Interviewer: Our starting design is a 63-residue minibinder: SRERRRRVYEALVRAIVLMDEDPEEAMRILERALAEGPGNYRQMIEVLMSYVRERIRRLRRRR

Its target is the bacterial UPF0102 protein A2278_06070: MPDTRGVGGLGEKIASDFLKKSGYRVIEKNFRSRYGEIDIIALDGQDIVFVEVKLRNNLSFGSGREAVSPAKQLRIIKSAVDYIKKKSLEGRNVRFDVIEVCGRRDTVEHIKSAFGSSRLYTL

A model of the two together, with the target as the first chain:
């Protein structure tokens, strides 16, 4: 039986508390699907926000390139699609965020819309 | 609109079902969804397209 709770538990609690203070409604933690797991699911008004929590001990390398691997993003997206069907939330806005927790500096960084993006697409 | 987001969601489901079996059709579905206005689903579409694009490249190289 795989046990992922011990490694990320403190970071997830810090992230969850941060989201609640920021006005989000946390509605699910550690959702499992046949494709993988989602750390936190929250509501930001009308939006369903799927959150990946990253625990870091040191300074950033200077970019966010190590945030969430493409393979992990794919598994999270497949799991989100299952969640949306399970809760009959088709048609709601969807967002994928990353929260980085740095225990050494006791800081939280919330990166909204962190997946996939081409920066050249919007405006 | 809510109806447009529902249609894009359904396209995502179809693409996920097809992505390993028929990645070229999965890509066509995703490209159509992106072109028709993906709204807030753009991120999901782009991640799936990246996976499907790489799968097509790998299958073509093996031939």
């Amino acid at each position: 039986m795989p046990d992922t709770r011990g490694v990320g538990g403190l970071g997830e609690k810090i992230a969850s508390d941060f989201l609640k203070k920021s006005g989000y409604r946390v509605i699910e933690k550690n959702f499992r699907s046949r494709y993988g797991e989602i750390d936190i699911i929250a509501l930001d008004g009308q939006d369903i926000v799927f959150v990946e929590v990253k625990l870091r001990n040191n300074l950033s390398f200077g970019s966010g390139r190590e945030a969430v691997s493409p393979a992990k993003q794919l598994r999270i997206i497949k799991s989100a699609v299952d969640y949306i069907k399970k809760k009959s939330l088709e048609g709601r806005n969807v967002r994928f965020d990353v929260i980085e927790v740095c225990g050494r500096r006791d800081t939280v960084e919330h990166i909204k819309s962190a997946f996939g993006s081409s920066r050249l697409y919007t405006l | 609109s809510r109806e447009r987001r529902r249609r894009v969601y359904e396209a995502l489901v179809r693409a996920i079902v097809l992505m390993d079996e028929d990645p070229e059709e999965a890509m066509r579905i995703l490209e159509r969804a992106l072109a028709e206005g993906p709204g807030n689903y753009r991120q999901m579409i782009e991640v799936l397209m990246s996976y499907v694009r790489e799968r097509i490249r790998r299958l073509r190289r093996r031939r």

How does the binder sit?

Designer: Its first helix sets R5 against target G91, Y9 against target V81, I84 and E90, and I16 against target K78 and V81. Loop residue N40 hydrogen-bonds to target N93. From the third helix, Y41, M44, V47, L48 and Y51 cover a largely hydrophobic target surface of Q73, L74, I77, V94 and F96. These structures are computed, and every binding outcome is a prediction from a modeled interface, not a measurement.

Interviewer: After the binder edit E46Q, does it hold the target more or less tightly?

Designer: Apparently neither; predicted binding is unchanged. On the third helix, E46 only grazes target G116 and Y121. Neutral glutamine still brushes G116, so the negative charge seems dispensable.

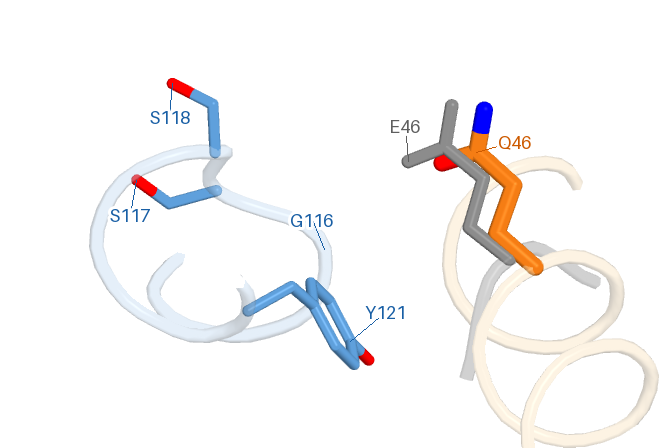
E46Q near target G116 and Y121, with the old side chain gray, the new one orange and target residues blue. Throughout, dashed lines are the polar contacts of just the one model drawn; some don't hold up in repeat predictions, and the text doesn't count them.

Interviewer: Is R5K likely to hurt the interaction?

Designer: No, it is predicted to stay about the same. Lysine still rests on target G91 but trades arginine's hydrogen bond to that backbone for one to target N93, plausibly an even exchange.

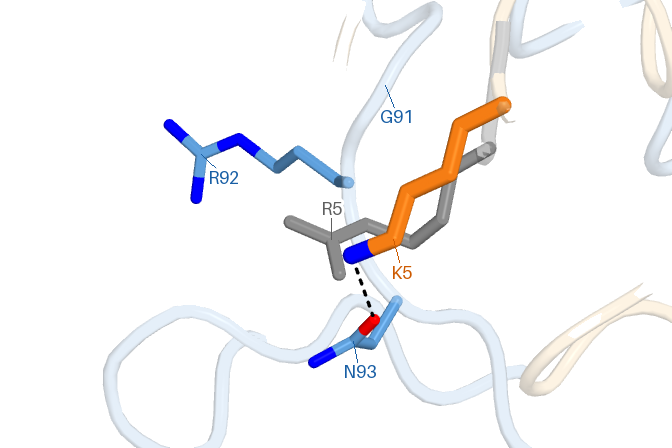
R5K beside target G91, R92 and N93.

Interviewer: Would swapping the current lead for the R2K candidate improve it?

Designer: No, the prediction is a lateral move. At this end of the first helix, either positive side chain just skims target G91.

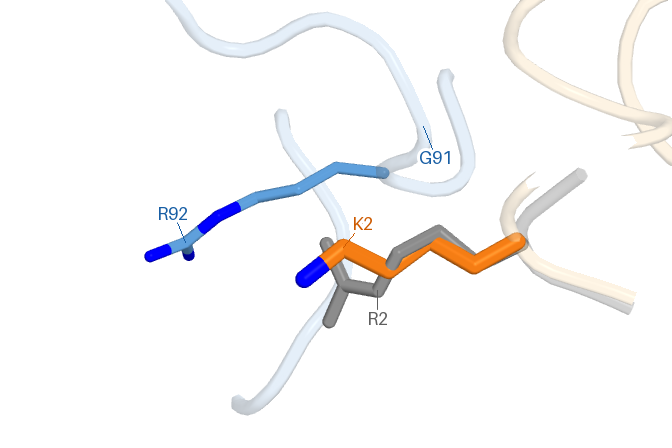
R2K near target G91 and R92.

Interviewer: Would ordering N40Q give me a better binder?

Designer: No, a worse one is predicted. The longer amide stays against target N93 but loses the hydrogen bond, and binder R5 no longer nestles against target G91. New contacts from binder Y9 to target K85 and binder I16 to target Y35 apparently don't compensate. Asparagine's shorter reach may suit this loop.

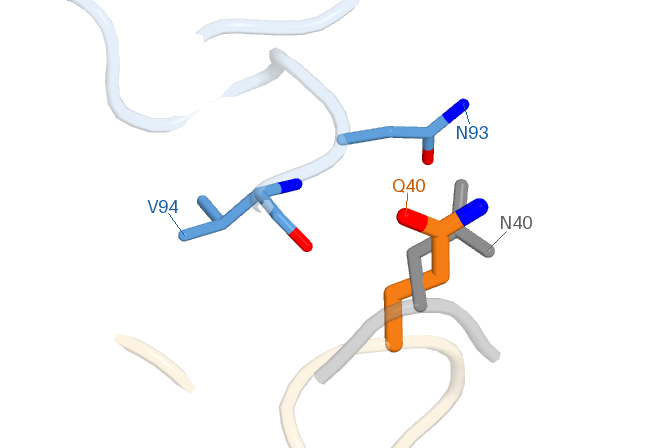
N40Q beside target N93 and V94.

Interviewer: Does E46V tighten or loosen binding?

Designer: Neither, as modeled. Valine gives up the faint contacts with target G116 and Y121, which suggests they contribute little.

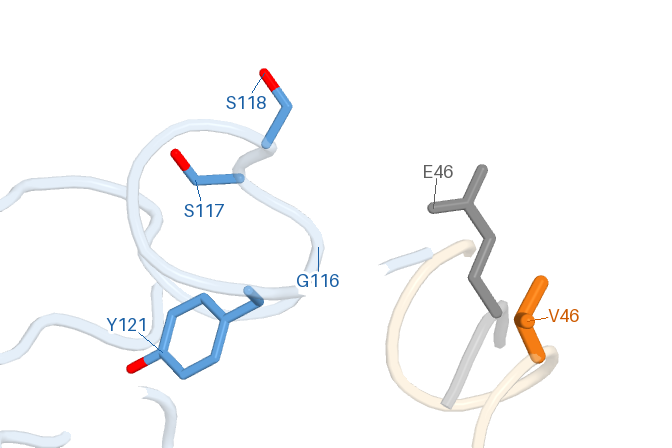
E46V with target G116, S117, S118 and Y121.

Interviewer: Is V47L likely to do harm?

Designer: No, expected binding is similar. This third-helix position keeps target I77, leaves Q73 and reaches F96 and F115. Binder Y9, I16 and Y41 gain contacts, while R5 loses its hydrogen bond to target G91. Touching more hydrophobic surface doesn't guarantee a gain.

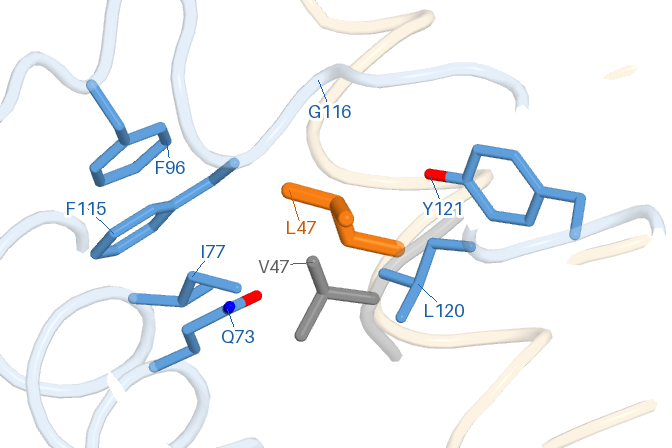
V47L with target Q73, I77, F96 and F115.

Interviewer: Would switching to E46L improve on the current lead?

Designer: No, it is computed to be level. Leucine only brushes target G116, so it probably buries little of its hydrophobic surface.

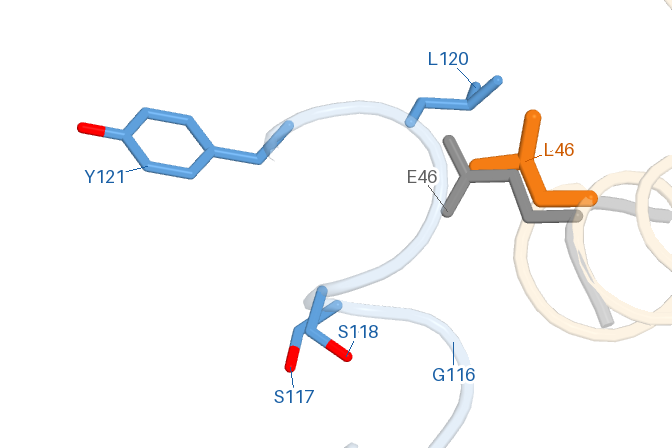
E46L near target G116, L120 and Y121.

Interviewer: Would M44S give me a better binder?

Designer: No, a far worse one, by prediction. Methionine reaches from the third helix to target I77, V94 and F96. With serine, no reliable binding arrangement emerges, presumably because a small polar group cannot fill that hydrophobic patch.

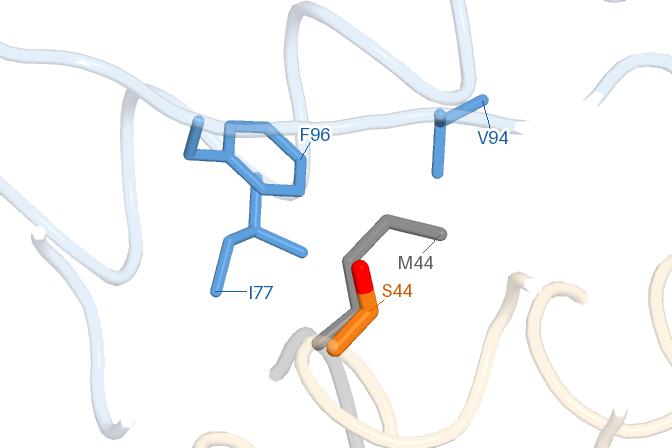
M44S with target I77, V94 and F96.

Interviewer: After R2T, is binding stronger or weaker?

Designer: It looks unchanged in the prediction. Threonine drops arginine's glancing contact with target G91, at no evident cost.

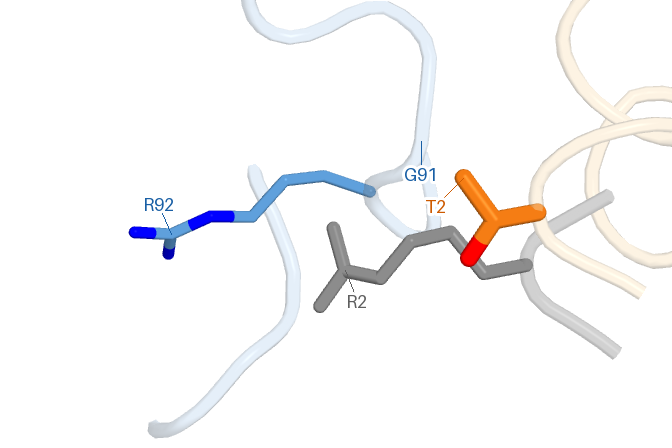
R2T near target G91 and R92.

Interviewer: Should I expect L34N to hurt?

Designer: No, the modeled interaction holds steady. This position is on the second helix, where neither leucine nor polar asparagine keeps in touch with the target.

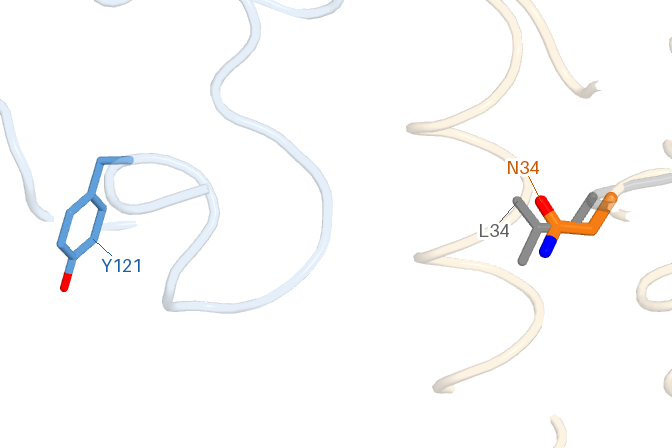
L34N with target Y121.

Interviewer: Would moving to E46R be an improvement?

Designer: Yes, a predicted improvement, and this candidate becomes the current lead. Glutamate's faint contacts with target G116 and Y121 disappear, and arginine finds no lasting partner. Elsewhere, binder Y9 now meets target K85 and hydrogen-bonds to its backbone. Since glutamine, valine and leucine make no difference, adding positive charge may matter more than removing negative charge, but the local contacts don't explain the gain.

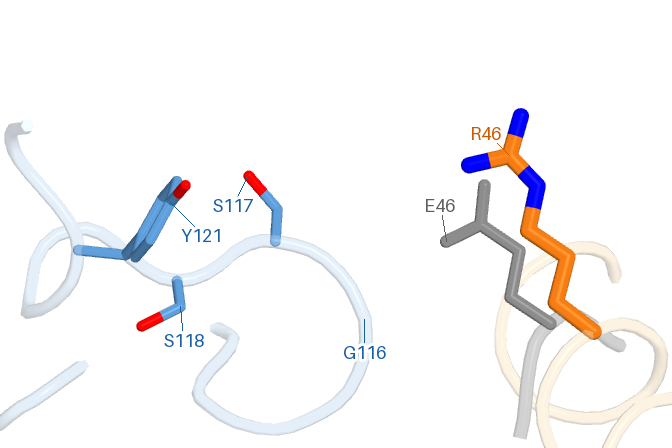
E46R with target G116, S117, S118 and Y121.

Interviewer: Would adding Y41F make a better binder than I now have?

Designer: No, it is expected to be worse. In the current lead, Y41 lightly touches target L89 through R92, plus V94. Phenylalanine only grazes E90, and binder Q43 loses contact with target F115. Tyrosine's hydroxyl, which bonds to target R92's backbone in the starting design, may help seat the third helix.

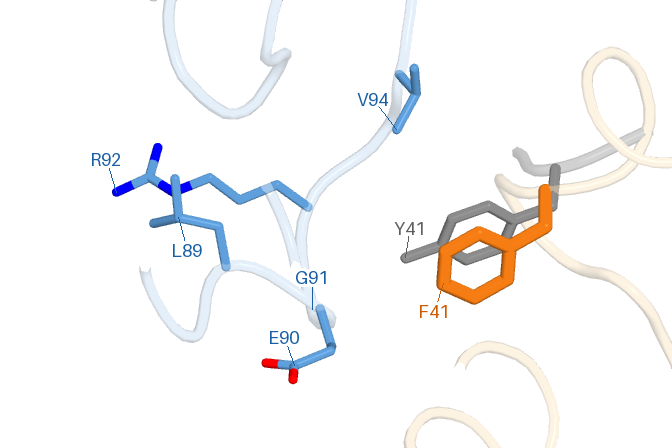
Y41F beside target L89, E90, G91, R92 and V94.

Interviewer: With G39D, is the hold tighter or looser?

Designer: Neither, the prediction suggests. This loop position stays clear of the target with either residue. Binder Y41 settles against target E90, while binder Y9 loses its hydrogen bond to target K85 and binder V47 leaves target Q73.

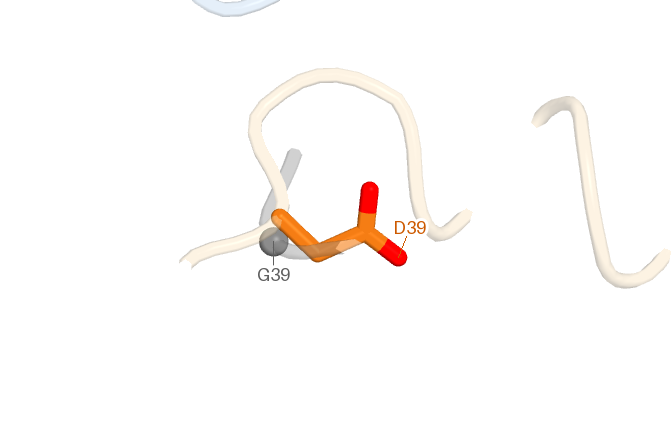
G39D, with no target residue close enough to be drawn.

Interviewer: Is I16Y likely to damage the interaction?

Designer: Yes, the predicted damage is large. Isoleucine fits against K78 and V81 on the target helix, whereas the tyrosine candidate has no dependable placement. The ring may be too bulky there.

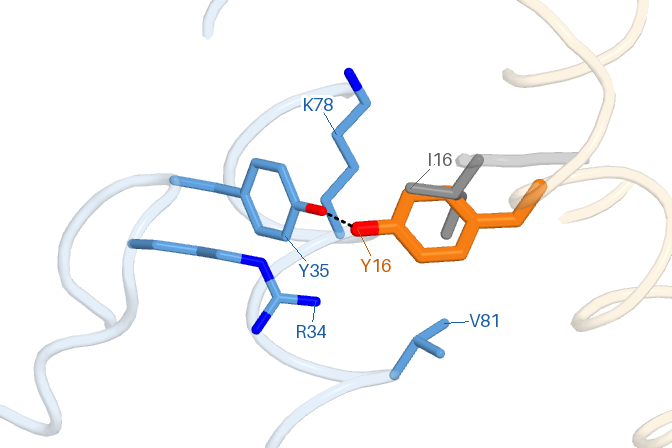
I16Y with target R34, Y35, K78 and V81.

Interviewer: Would trading the current lead for M44F be a step forward?

Designer: No, a large predicted setback. Phenylalanine keeps target I77, V94 and F96 and adds V81, so the contacts alone don't explain it. Taken with serine, this suggests the patch needs a hydrophobic group of a particular shape, which flexible methionine supplies better than a rigid ring.

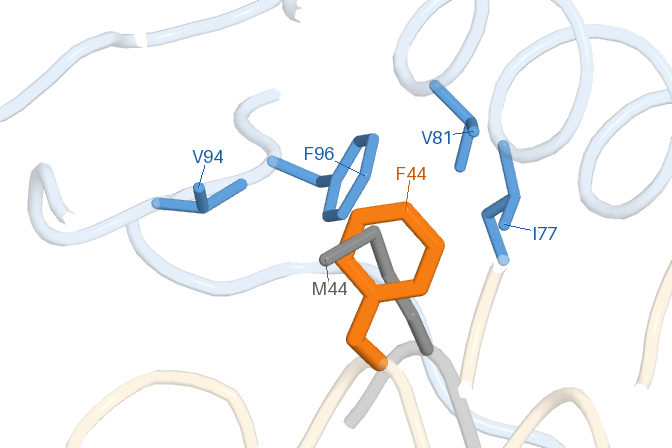
M44F among target I77, V81, V94 and F96.

Interviewer: Would ordering Y9F get me a better binder?

Designer: Yes, a better one is predicted, and Y9F+E46R becomes the current lead. The first-helix ring still lies against target V81, I84, K85 and E90, although the hydrogen bonds to the V81 and K85 backbones are gone. The ring probably does the useful work, and the hydroxyl's bonds may not repay the cost of taking it out of water.

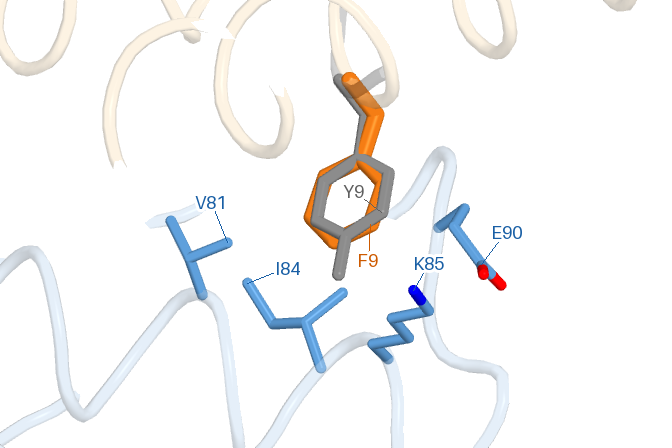
Y9F beside target V81, I84, K85 and E90.

Interviewer: After M44E, does it bind more or less strongly?

Designer: Far less strongly, as modeled. The binder sits differently: residue 44 leaves target I77, V94 and F96 for P70, A71 and L74, hydrogen-bonding to A71's backbone. Burying a charge in the original hydrophobic patch is probably too costly.

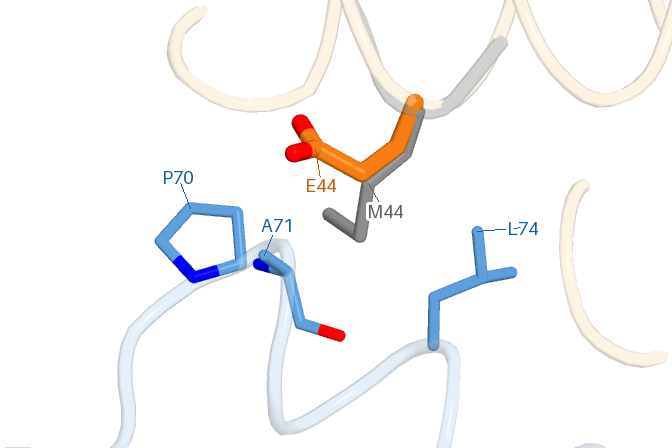
M44E near target P70, A71 and L74, with the old binder laid onto the new pose.

Interviewer: Is L48M likely to hurt?

Designer: No, predicted binding is about equal, so the current lead stays. On the third helix, leucine skims target L74 and I77, while methionine sits more fully on I77. Binder M19 gains target L74 and binder Y41 bonds to target E90's backbone, but binder R5 loses its packing against target G91.

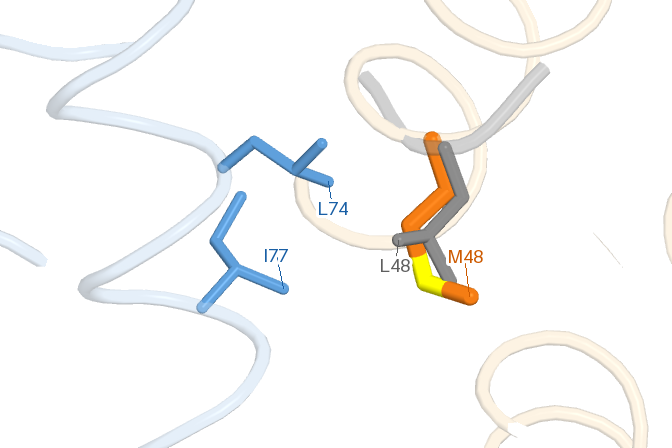
L48M beside target L74 and I77.

Interviewer: Which candidate is best overall?

Designer: Y9F+E46R, predicted to bind far better than the start, with a confidently modeled interface: SRERRRRVFEALVRAIVLMDEDPEEAMRILERALAEGPGNYRQMIRVLMSYVRERIRRLRRRR

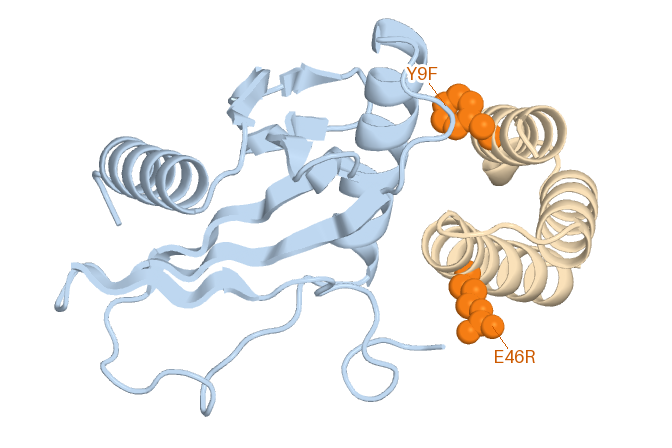
The whole complex, with the target pale blue, the binder pale orange and the Y9F+E46R side chains as orange spheres.

Interviewer: What does this target want from a binder?

Designer: The predictions favor a closely fitted hydrophobic center: flexible M44 against target I77, V94 and F96, compact I16 against target Y35, K78 and V81, and F9's plain ring against target V81, I84, K85 and E90. Binder V47 and Y51 extend that surface around target L74.

At the rim, they favor N40's short amide beside target N93, Y41's hydroxyl near the target loop around G91, and arginine at binder position 46, for uncertain reasons. Binder positions 2, 5, 34, 39, 47 and 48 tolerate the edits tried. The predictions argue against serine, glutamate or phenylalanine at 44, a bulky tyrosine at 16, a longer amide at 40 and removing the hydroxyl at 41.